# Fitting a helical minibinder to the loops of a UPF0173 hydrolase

A site made mostly of loops poses a mixed chemical problem: aromatic rings and prolines offer nonpolar surface, while neighboring backbone groups and polar side chains need hydrogen bonds from water or a partner. Here such a site, on the UPF0173 metal-dependent hydrolase AOG55_06830, faced a 94-residue helical minibinder.

The target sequence, possibly a single domain of the protein, was: MIKIKWLSHACWLIDFGDLRIIIDPFLTGNPKAPVRADEIKDVKYVLVTHNHFDHINDAFKIARNNNAKVIGIYELTMYPDKDGFPDENIIGMNKGSLSDLGDISIGMVNAVHSGNESGFIIRKNGVTIYHAGDTAFFGDMKYIKEFYHPDIAMLPIGGFYTMGPMEAARAAELIGAKITFPMHYGTFPAIDADPKKFKELSDKYTKVVILNPGDEYTL

The starting binder was: GEELDRELDRLVREALEKLVEYAGGDLSLRHQVPMLADLYGSPDDVAERAFYVLPNMRAIARLVAHVAPGTEAELERLFARVEAVAEELERRQQ

Folding the sequences together gives this model.
């Protein structure tokens, strides 16, 4: 049983039963956050796609409070505001292949944004999850399908800074996940895209599941 | 009141402008400031807007200090004024 909770924006709390992870925690200063950062418990890994405030802001606080490791692109290990979090508990990866950490496999994959950005492939208990991070559309998304065959994709649809619904629908087609959750919309006025539009465009390729912040989906 | 609302708005805009100024040629840091301005526009209540944007302004200011050393004290004085006015507005609503 895998429980997937959307905590607004790009933040996802995933419970595999024996392991919990959180991705891109932006809760403090997020008007759509359903919980505070200090309410996050029992997390072993905090995954960060890139160093923009709306993805990284609560990462090191949550990791400290949970005695968790932080996983992100190597350059993010140089992030100057780690709130005293010890460097030895940071797993600095790069875009490459899926790495076996013993209790979960995690890899960083390409994303097209404005810096040292990535997406994540997460594999455990026979389930593969693709979190796209912040990204524009790119044709090589077809290789996410070819190499990893994701069961679940989490795709930004907000536009302006990332894919909007139309670009994300094409991405969903190439990625070929069984289930897709739209994310990274409605948090700010500039990214107030309609997830129903994404669903209309994409349901023929993937089962689109629209969650509200705080909602949980169980596999 | 309405005077404090306008003062808070002005202080937040001044703080955002200083973040852009001190980010200088670092386009990644400069890019994030318009995102803060957009975030500031989310809640209808101006005090609430300030409370959501302040932690993020402080986070970006710490990064800015690496490309513009010596700016920390000025930026924090602005943030403290934002916070003080936001807290006063919140108190008056109680």
């Amino acid at each position: 049983m895998i429980k997937i909770k959307w905590l607004s924006h790009a933040c996802w709390l995933i419970d595999f039963g024996d392991l919990r992870i959180i991705i891109d925690p932006f809760l403090t200063g997020n008007p759509k956050a359903p919980v505070r950062a200090d309410e996050i418990k029992d997390v072993k890994y905090v995954l960060v796609t890139h160093n923009h405030f709306d993805h990284i802001n609560d990462a090191f606080k949550i990791a400290r409070n949970n005695n968790a490791k932080v996983i992100g692109i190597y350059e993010l290990t140089m992030y100057p505001d780690k709130d005293g979090f010890p460097d030895e508990n940071i797993i600095g990866m790069n875009k490459g292949s899926l790495s076996d950490l013993g209790d979960i496999s995690i890899g960083m994959v390409n994303a097209v944004h404005s810096g040292n950005e990535s997406g994540f492939i997460i594999r455990k208990n026979g389930v593969t999850i693709y979190h796209a991070g912040d990204t524009a559309f790119f044709g090589d998304m077809k290789y996410i399908k070819e190499f990893y065959h994701p069961d679940i994709a989490m795709l930004p649809i907000g536009g302006f800074y990332t894919m909007g619904p139309m670009e994300a629908a094409r991405a969903a087609e190439l990625i070929g996940a069984k289930i897709t959750f739209p994310m990274h919309y409605g948090t700010f006025p500039a990214i107030d895209a309609d997830p129903k539009k994404f669903k209309e465009l994409s349901d023929k390729y993937t089962k689109v599941v629209i969650l509200n912040p705080g909602d949980e989906y169980t596999l | 009141g309405e005077e404090l609302d306008r003062e808070l708005d002005r202080l937040v805009r001044e703080a955002l402008e200083k973040l852009v100024e001190y980010a200088g040629g670092d386009l990644s840091l400069r890019h994030q400031v318009p995102m803060l301005a957009d975030l500031y526009g989310s809640p209808d209540d101006v005090a609430e807007r300030a409370f959501y944007v302040l932690p993020n302004m402080r986070a970006i200011a710490r990064l800015v200090a690496h490309v513009a050393p010596g700016t920390e004290a000025e930026l924090e004085r602005l943030f403290a004024r934002v916070e003080a006015v936001a807290e006063e507005l919140e108190r008056r609503q109680q």

All structures were computer models, and every effect on binding was predicted from them rather than measured. Each trial was compared with the parent, the best design up to that point. Mutations always refer to the binder, and target residues are identified as such.

## Trial 1: Ser28Gly

Ser28Gly was predicted to be harmful. Neither residue at this helix 2 position made steady contact with the target, so the contacts did not explain the result. Glycine's flexibility may have destabilized the helix. The parent kept Ser28.

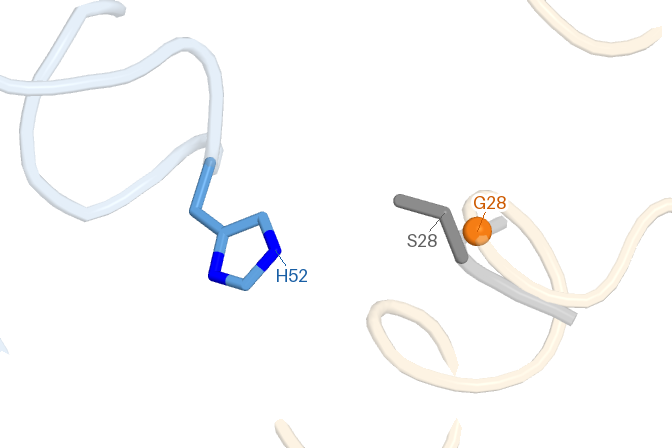
Ser28Gly is shown near target His52, with the old side chain gray, the new one orange and target residues blue, as in all the close-ups. Throughout, dashed lines are the polar contacts of just the one model drawn; a bond that most other predictions lack is treated as absent in the text.

## Trial 2: Gln32Val + Leu39Val + Ile60Thr

Gln32Val + Leu39Val + Ile60Thr was predicted to be severely harmful, and the variant could not be placed reliably on the target. In the parent's helix 2, Gln32 lay against target His52 and Phe53 and hydrogen-bonded to the Phe53 backbone, while Leu39 met target Pro31 and Phe188. Ile60, in helix 3, only grazed target Phe53. Valine is shorter than either residue it replaced and has no polar side-chain group, but no single mutation could be blamed. All were discarded.

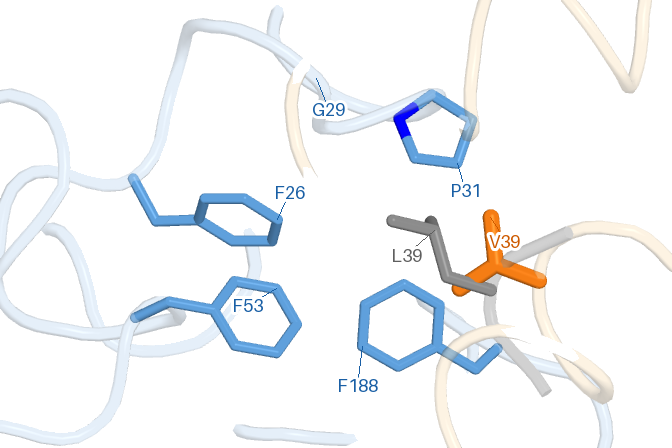
Leu39Val is shown with target Phe26, Gly29, Pro31, Phe53 and Phe188.

## Trial 3: Gly41Ala

The prediction for Gly41Ala was helpful. This residue, in the loop after helix 2, only brushed target Pro189 both before and after. With no new contact to credit, one possibility is that alanine restricted the loop to a useful shape. Ala41 entered the parent.

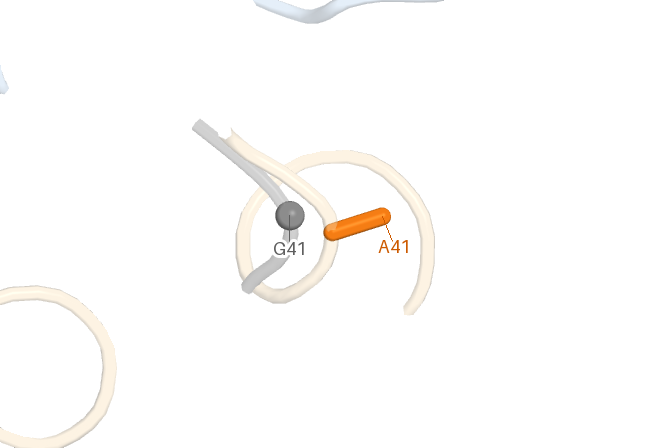
Gly41Ala is shown with no target residue close enough to draw.

## Trial 4: His31Arg + Ala41Val + Arg62Glu

Together, His31Arg + Ala41Val + Arg62Glu were predicted to be very harmful, leaving no trustworthy model of the complex. His31 in helix 2 had only skimmed target Ser114, and Ala41 target Pro189, but Arg62 in helix 3 had formed a salt bridge with target Asp81. Glutamate there would set like charges side by side, a plausible cause that this trial did not isolate. The parent was unchanged.

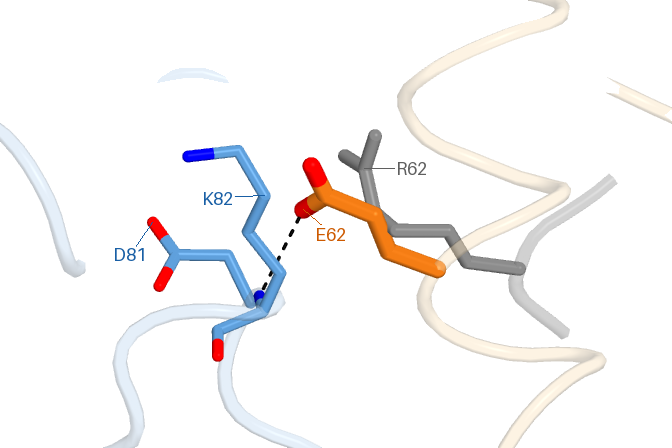
Arg62Glu is shown with target Asp81 and Lys82.

## Trial 5: Pro55Leu

Pro55Leu was predicted to be harmful. Pro55, in helix 3, rested on target Thr28; leucine kept that contact and also reached target Gly29. Touching more of the target was therefore not enough. Proline's compact ring or its constraint on the backbone may have suited this spot better, and Pro55 stayed.

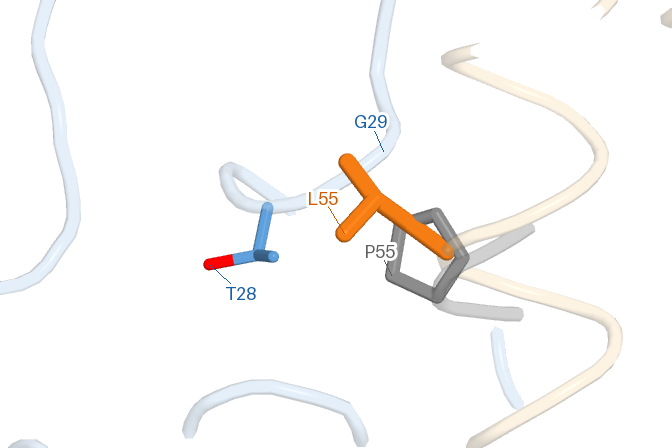
Pro55Leu is shown with target Thr28 and Gly29.

## Trial 6: Ala41Gly + Ile60Val + Val85Ala

Ala41Gly + Ile60Val + Val85Ala came out as harmful in the prediction. Position 41 still brushed target Pro189, position 60 leaned on target Phe53 as either residue, and position 85 in helix 4 had no steady target contact. Undoing the earlier alanine gain could account for the loss, though trimming the other side chains may also have loosened the binder's fold. None was kept.

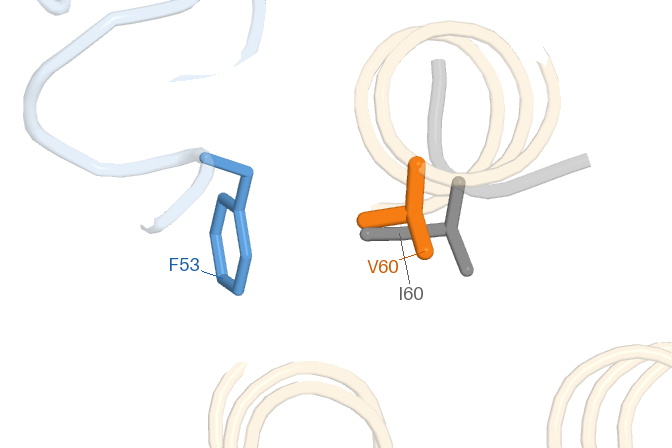
Ile60Val is shown with target Phe53.

## Trial 7: Pro34Gly

Pro34Gly was predicted to be helpful. Both residues made only glancing contact with target Tyr161, so the benefit may have come through the backbone. Position 34 lies within helix 2, where proline lacks the amide hydrogen needed for a helical hydrogen bond. Glycine, although itself a poor helix former, restores that hydrogen and may have let the helix settle. Gly34 was carried forward.

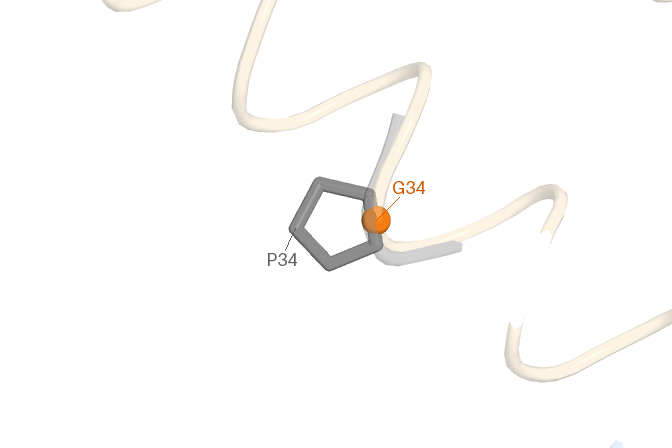
Pro34Gly is shown with no target residue near enough to appear.

## Trial 8: Met35His + Leu36Tyr + Tyr52Val

For Met35His + Leu36Tyr + Tyr52Val, the predicted effect was strongly harmful, with no dependable binding arrangement. In the parent's helix 2, Met35 touched target His52, Phe53 and Tyr161, and Leu36 also pressed on that Phe53. Tyr52, in helix 3, covered target Pro31. Stiff rings may have crowded target Phe53, or valine may have fallen short of the proline; the trial could not separate these possibilities. The set was dropped.

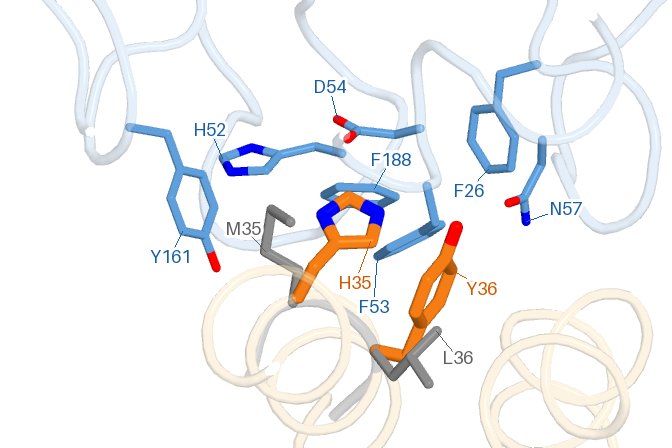
Met35His and Leu36Tyr are shown with the variant laid onto the parent's pose, beside target Phe26, His52, Phe53, Asp54, Asn57, Tyr161 and Phe188.

## Trial 9: Phe51Ala

Phe51Ala was predicted to be harmless, with no clear gain either. Neither side chain at this helix 3 position engaged the target steadily, which suggested that the ring contributed little to the interface. The parent retained Phe51.

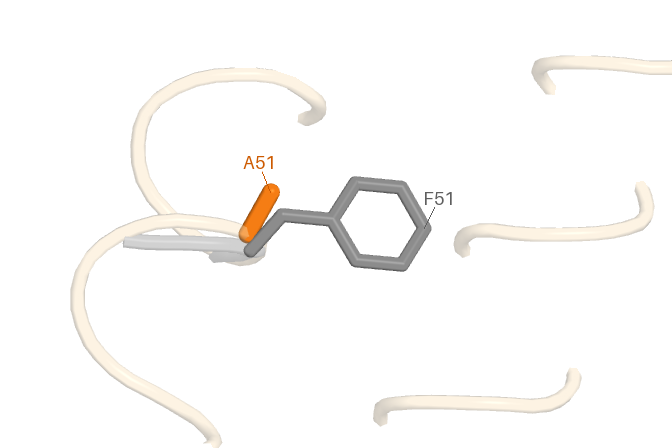
Phe51Ala is shown with no target residue within drawing range.

## Trial 10: His31Tyr + Gln32Glu + Leu39Met

His31Tyr + Gln32Glu + Leu39Met, all in helix 2, were predicted to be helpful. His31 by now lay against target Tyr161, and tyrosine kept this contact while adding target His52. Glu32 preserved glutamine's contacts with target His52 and Phe53, including the bond to the Phe53 backbone. Met39 gave up leucine's contact with target Pro31, kept Phe188, and reached Phe26 and Phe53. Binder Met35 also gained contact with target Asp54.

Methionine's flexible, unbranched chain can mold itself between aromatic rings, and tyrosine offers a broader face than histidine. Either could have helped, but the credit belonged to the set, which entered the parent whole.

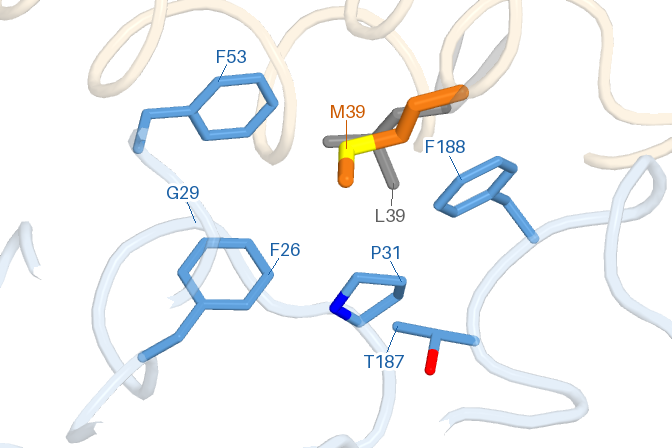
Leu39Met is shown with target Phe26, Gly29, Pro31, Phe53, Thr187 and Phe188.

## Trial 11: Met35Gln

The prediction for Met35Gln was harmless, about level with the parent. Glutamine kept methionine's packing against target Phe53 and Tyr161 and turned the contact with target Asp54 into a hydrogen bond. The new bond may only have repaid the cost of taking an amide out of water. Met35 remained.

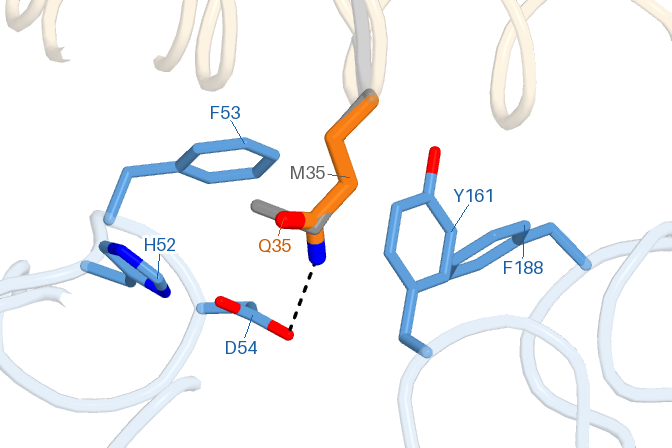
Met35Gln is shown with target His52, Phe53, Asp54, Tyr161 and Phe188.

## Trial 12: Asp38Leu + Met39Ala + Ala41Thr

Asp38Leu + Met39Ala + Ala41Thr was predicted to be very harmful. Asp38, in helix 2, had hydrogen-bonded to target Tyr161 and touched Phe188; leucine instead made nonpolar contact with target Phe160 and Tyr161. Ala39 still met target Phe188 but no longer reached Phe26 or Phe53, and Thr41 lost the faint contact with target Pro189. The missing bond and the emptied space among the rings were both likely costs. All three mutations were rejected.

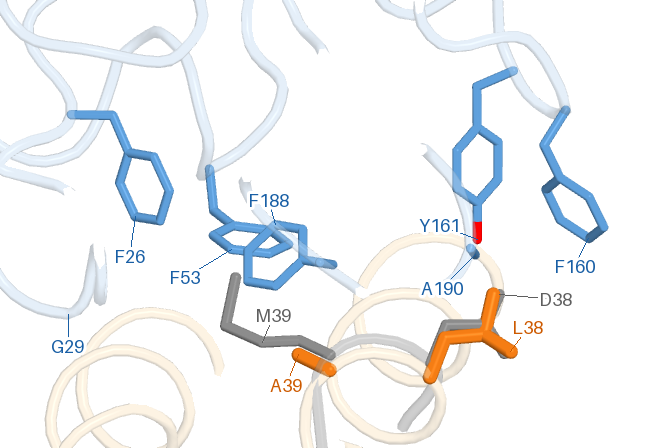
Asp38Leu and Met39Ala are shown with target Phe26, Gly29, Phe53, Phe160, Tyr161, Phe188 and Ala190.

## Trial 13: Glu32Tyr

On its own, Glu32Tyr was predicted to be severely harmful. Tyrosine still lay against target His52 and Phe53, but its hydrogen bond went to the backbone of target Asn51 instead of Phe53. Farther along, binder Asp38 lost target Tyr161 and Phe188 and met Ala190 instead, while binder Ser42 lost target Pro189. The bulky ring apparently shifted the seating of helix 2. Glu32 stayed.

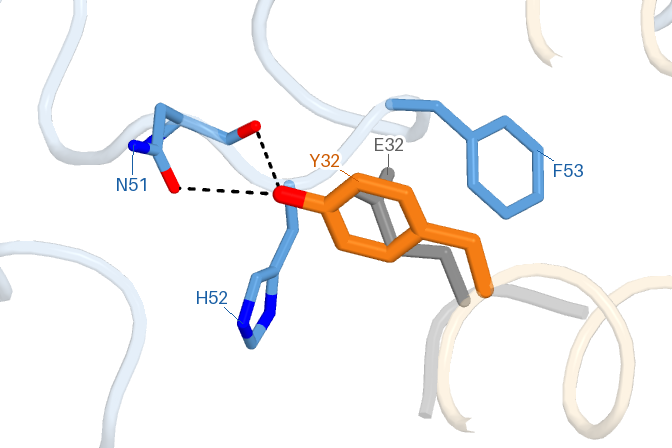
Glu32Tyr is shown with target Asn51, His52 and Phe53.

## Trial 14: Pro55Met

A strongly harmful effect was predicted for Pro55Met. Methionine touched target Gly29 in place of Thr28. Binder Ile60 gained contact with target Phe53, but binder Asn56 lost its hydrogen bond to target Asn57. As with leucine, a longer side chain and a freer backbone seemed to fit less well, here perhaps displacing helix 3. The parent kept Pro55.

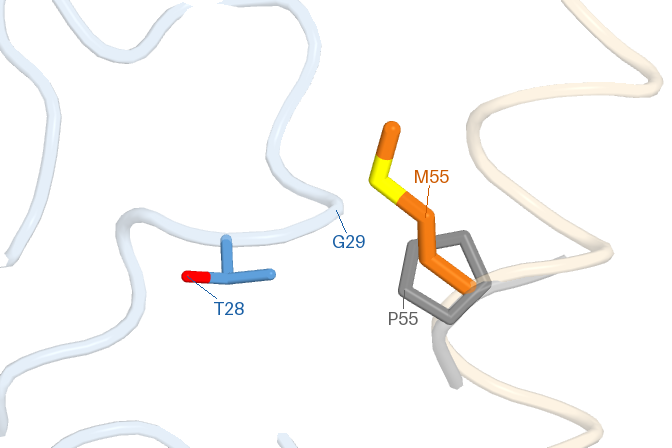
Pro55Met is shown with target Thr28 and Gly29.

## Trial 15: His66Ser

His66Ser was predicted to be harmless. His66, in helix 3, rested against target Pro80, which the smaller serine hardly reached. The similar outcome suggested that this contact mattered little. With nothing gained, His66 was retained.

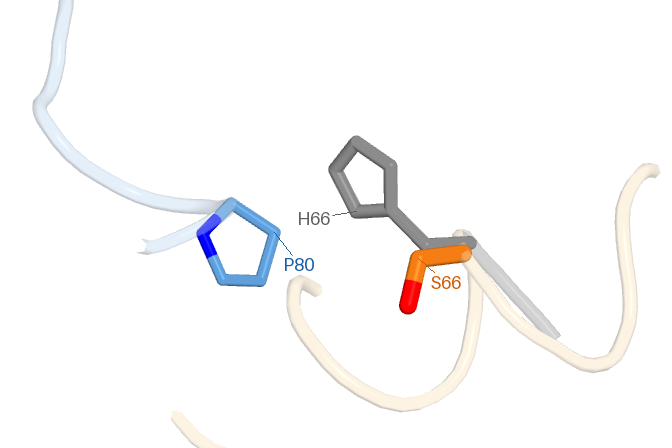
His66Ser is shown with target Pro80.

## Trial 16: Tyr31Phe + Tyr52Gln + Asn56Phe

Tyr31Phe + Tyr52Gln + Asn56Phe was predicted to be very harmful, and the binder's placement became uncertain. In the parent, Tyr31 met target His52 and Tyr161, and Tyr52 covered target Pro31. Asn56, in helix 3, touched target Phe53 and hydrogen-bonded to target Asn57 and the Gly29 backbone. Phenylalanine's side chain can make neither bond, though the lost ring at 52 or hydroxyl at 31 may also have mattered. The set was discarded.

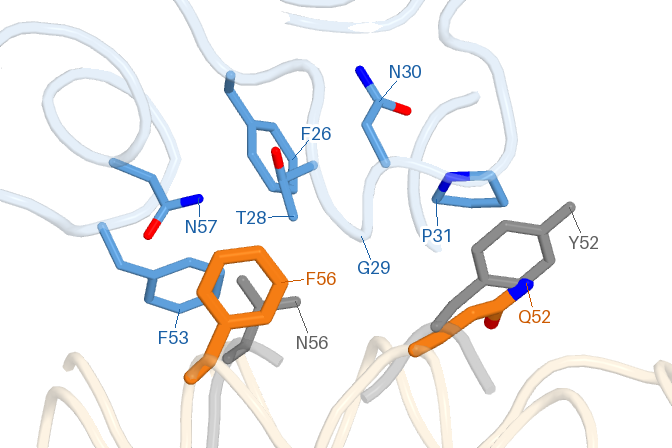
Asn56Phe and Tyr52Gln are shown with target Phe26, Thr28, Gly29, Asn30, Pro31, Phe53 and Asn57.

## Trial 17: Met39Tyr

The predicted effect of Met39Tyr was severely harmful. Tyrosine kept target Phe53 and Phe188 but lost Phe26. Binder Glu32 also lost its packing on target Phe53, and binder Met35 traded target Asp54 for His52. A rigid ring probably could not follow the space that methionine filled, and so disturbed its neighbors. Met39 stayed.

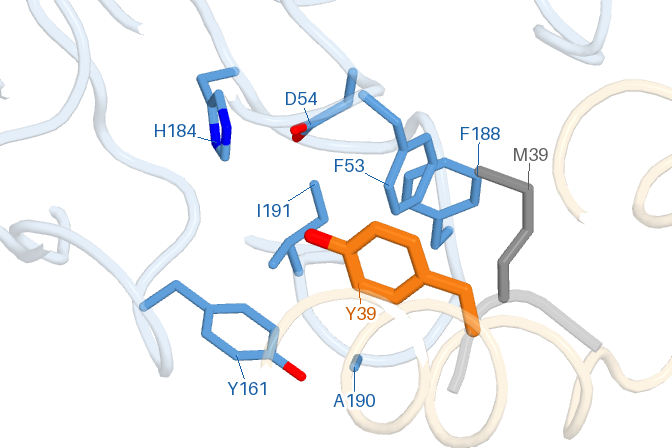
Met39Tyr is shown with target Phe53, Asp54, Tyr161, His184, Phe188, Ala190 and Ile191.

## The best design

The best design came from trial 10 and carried His31Tyr + Gln32Glu + Pro34Gly + Leu39Met + Gly41Ala. It was predicted to bind far better than the starting binder, with a confidently modeled interface.

Its sequence was: GEELDRELDRLVREALEKLVEYAGGDLSLRYEVGMLADMYASPDDVAERAFYVLPNMRAIARLVAHVAPGTEAELERLFARVEAVAEELERRQQ

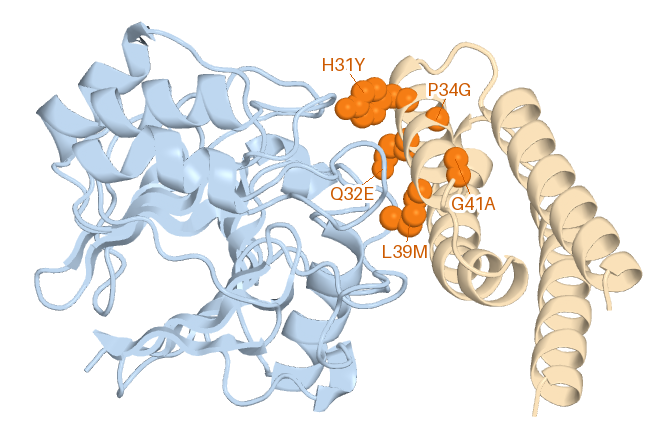
The whole final complex is shown with the target pale blue, the binder pale orange and side chains that differ from the start as orange spheres.

## What this target wants from a binder

The predictions favored surrounding target Phe53 with binder positions 32, 35, 36, 39 and 56. Position 32 suited glutamate or glutamine, each able to bond to the target backbone. Position 35 accepted a long, flexible methionine or glutamine, and position 39 suited methionine among the target's phenylalanines. Tyr31, lying against target His52 and Tyr161, belonged to a favorable set. Apart from these packing positions, alanine at 41 and glycine at 34 were favored, probably for backbone reasons.

The modeled interface also held polar links from binder Asp38 to target Tyr161, Asn56 to target Gly29 and Asn57, and Arg62 to target Asp81. Nonpolar contact came from binder Leu36 on target Phe53, Tyr52 on target Pro31, and Leu63 on target Tyr79 and Pro80. These residues were changed only in groups or not at all, so their individual worth remained uncertain. Binder Phe51 and His66 each tolerated a smaller replacement.

The predictions argued most clearly against tyrosine at 32 or 39, longer side chains in place of Pro55, and glycine at 28. Overall, they favored side chains that fitted among the target's rings while leaving the neighboring hydrogen bonds intact.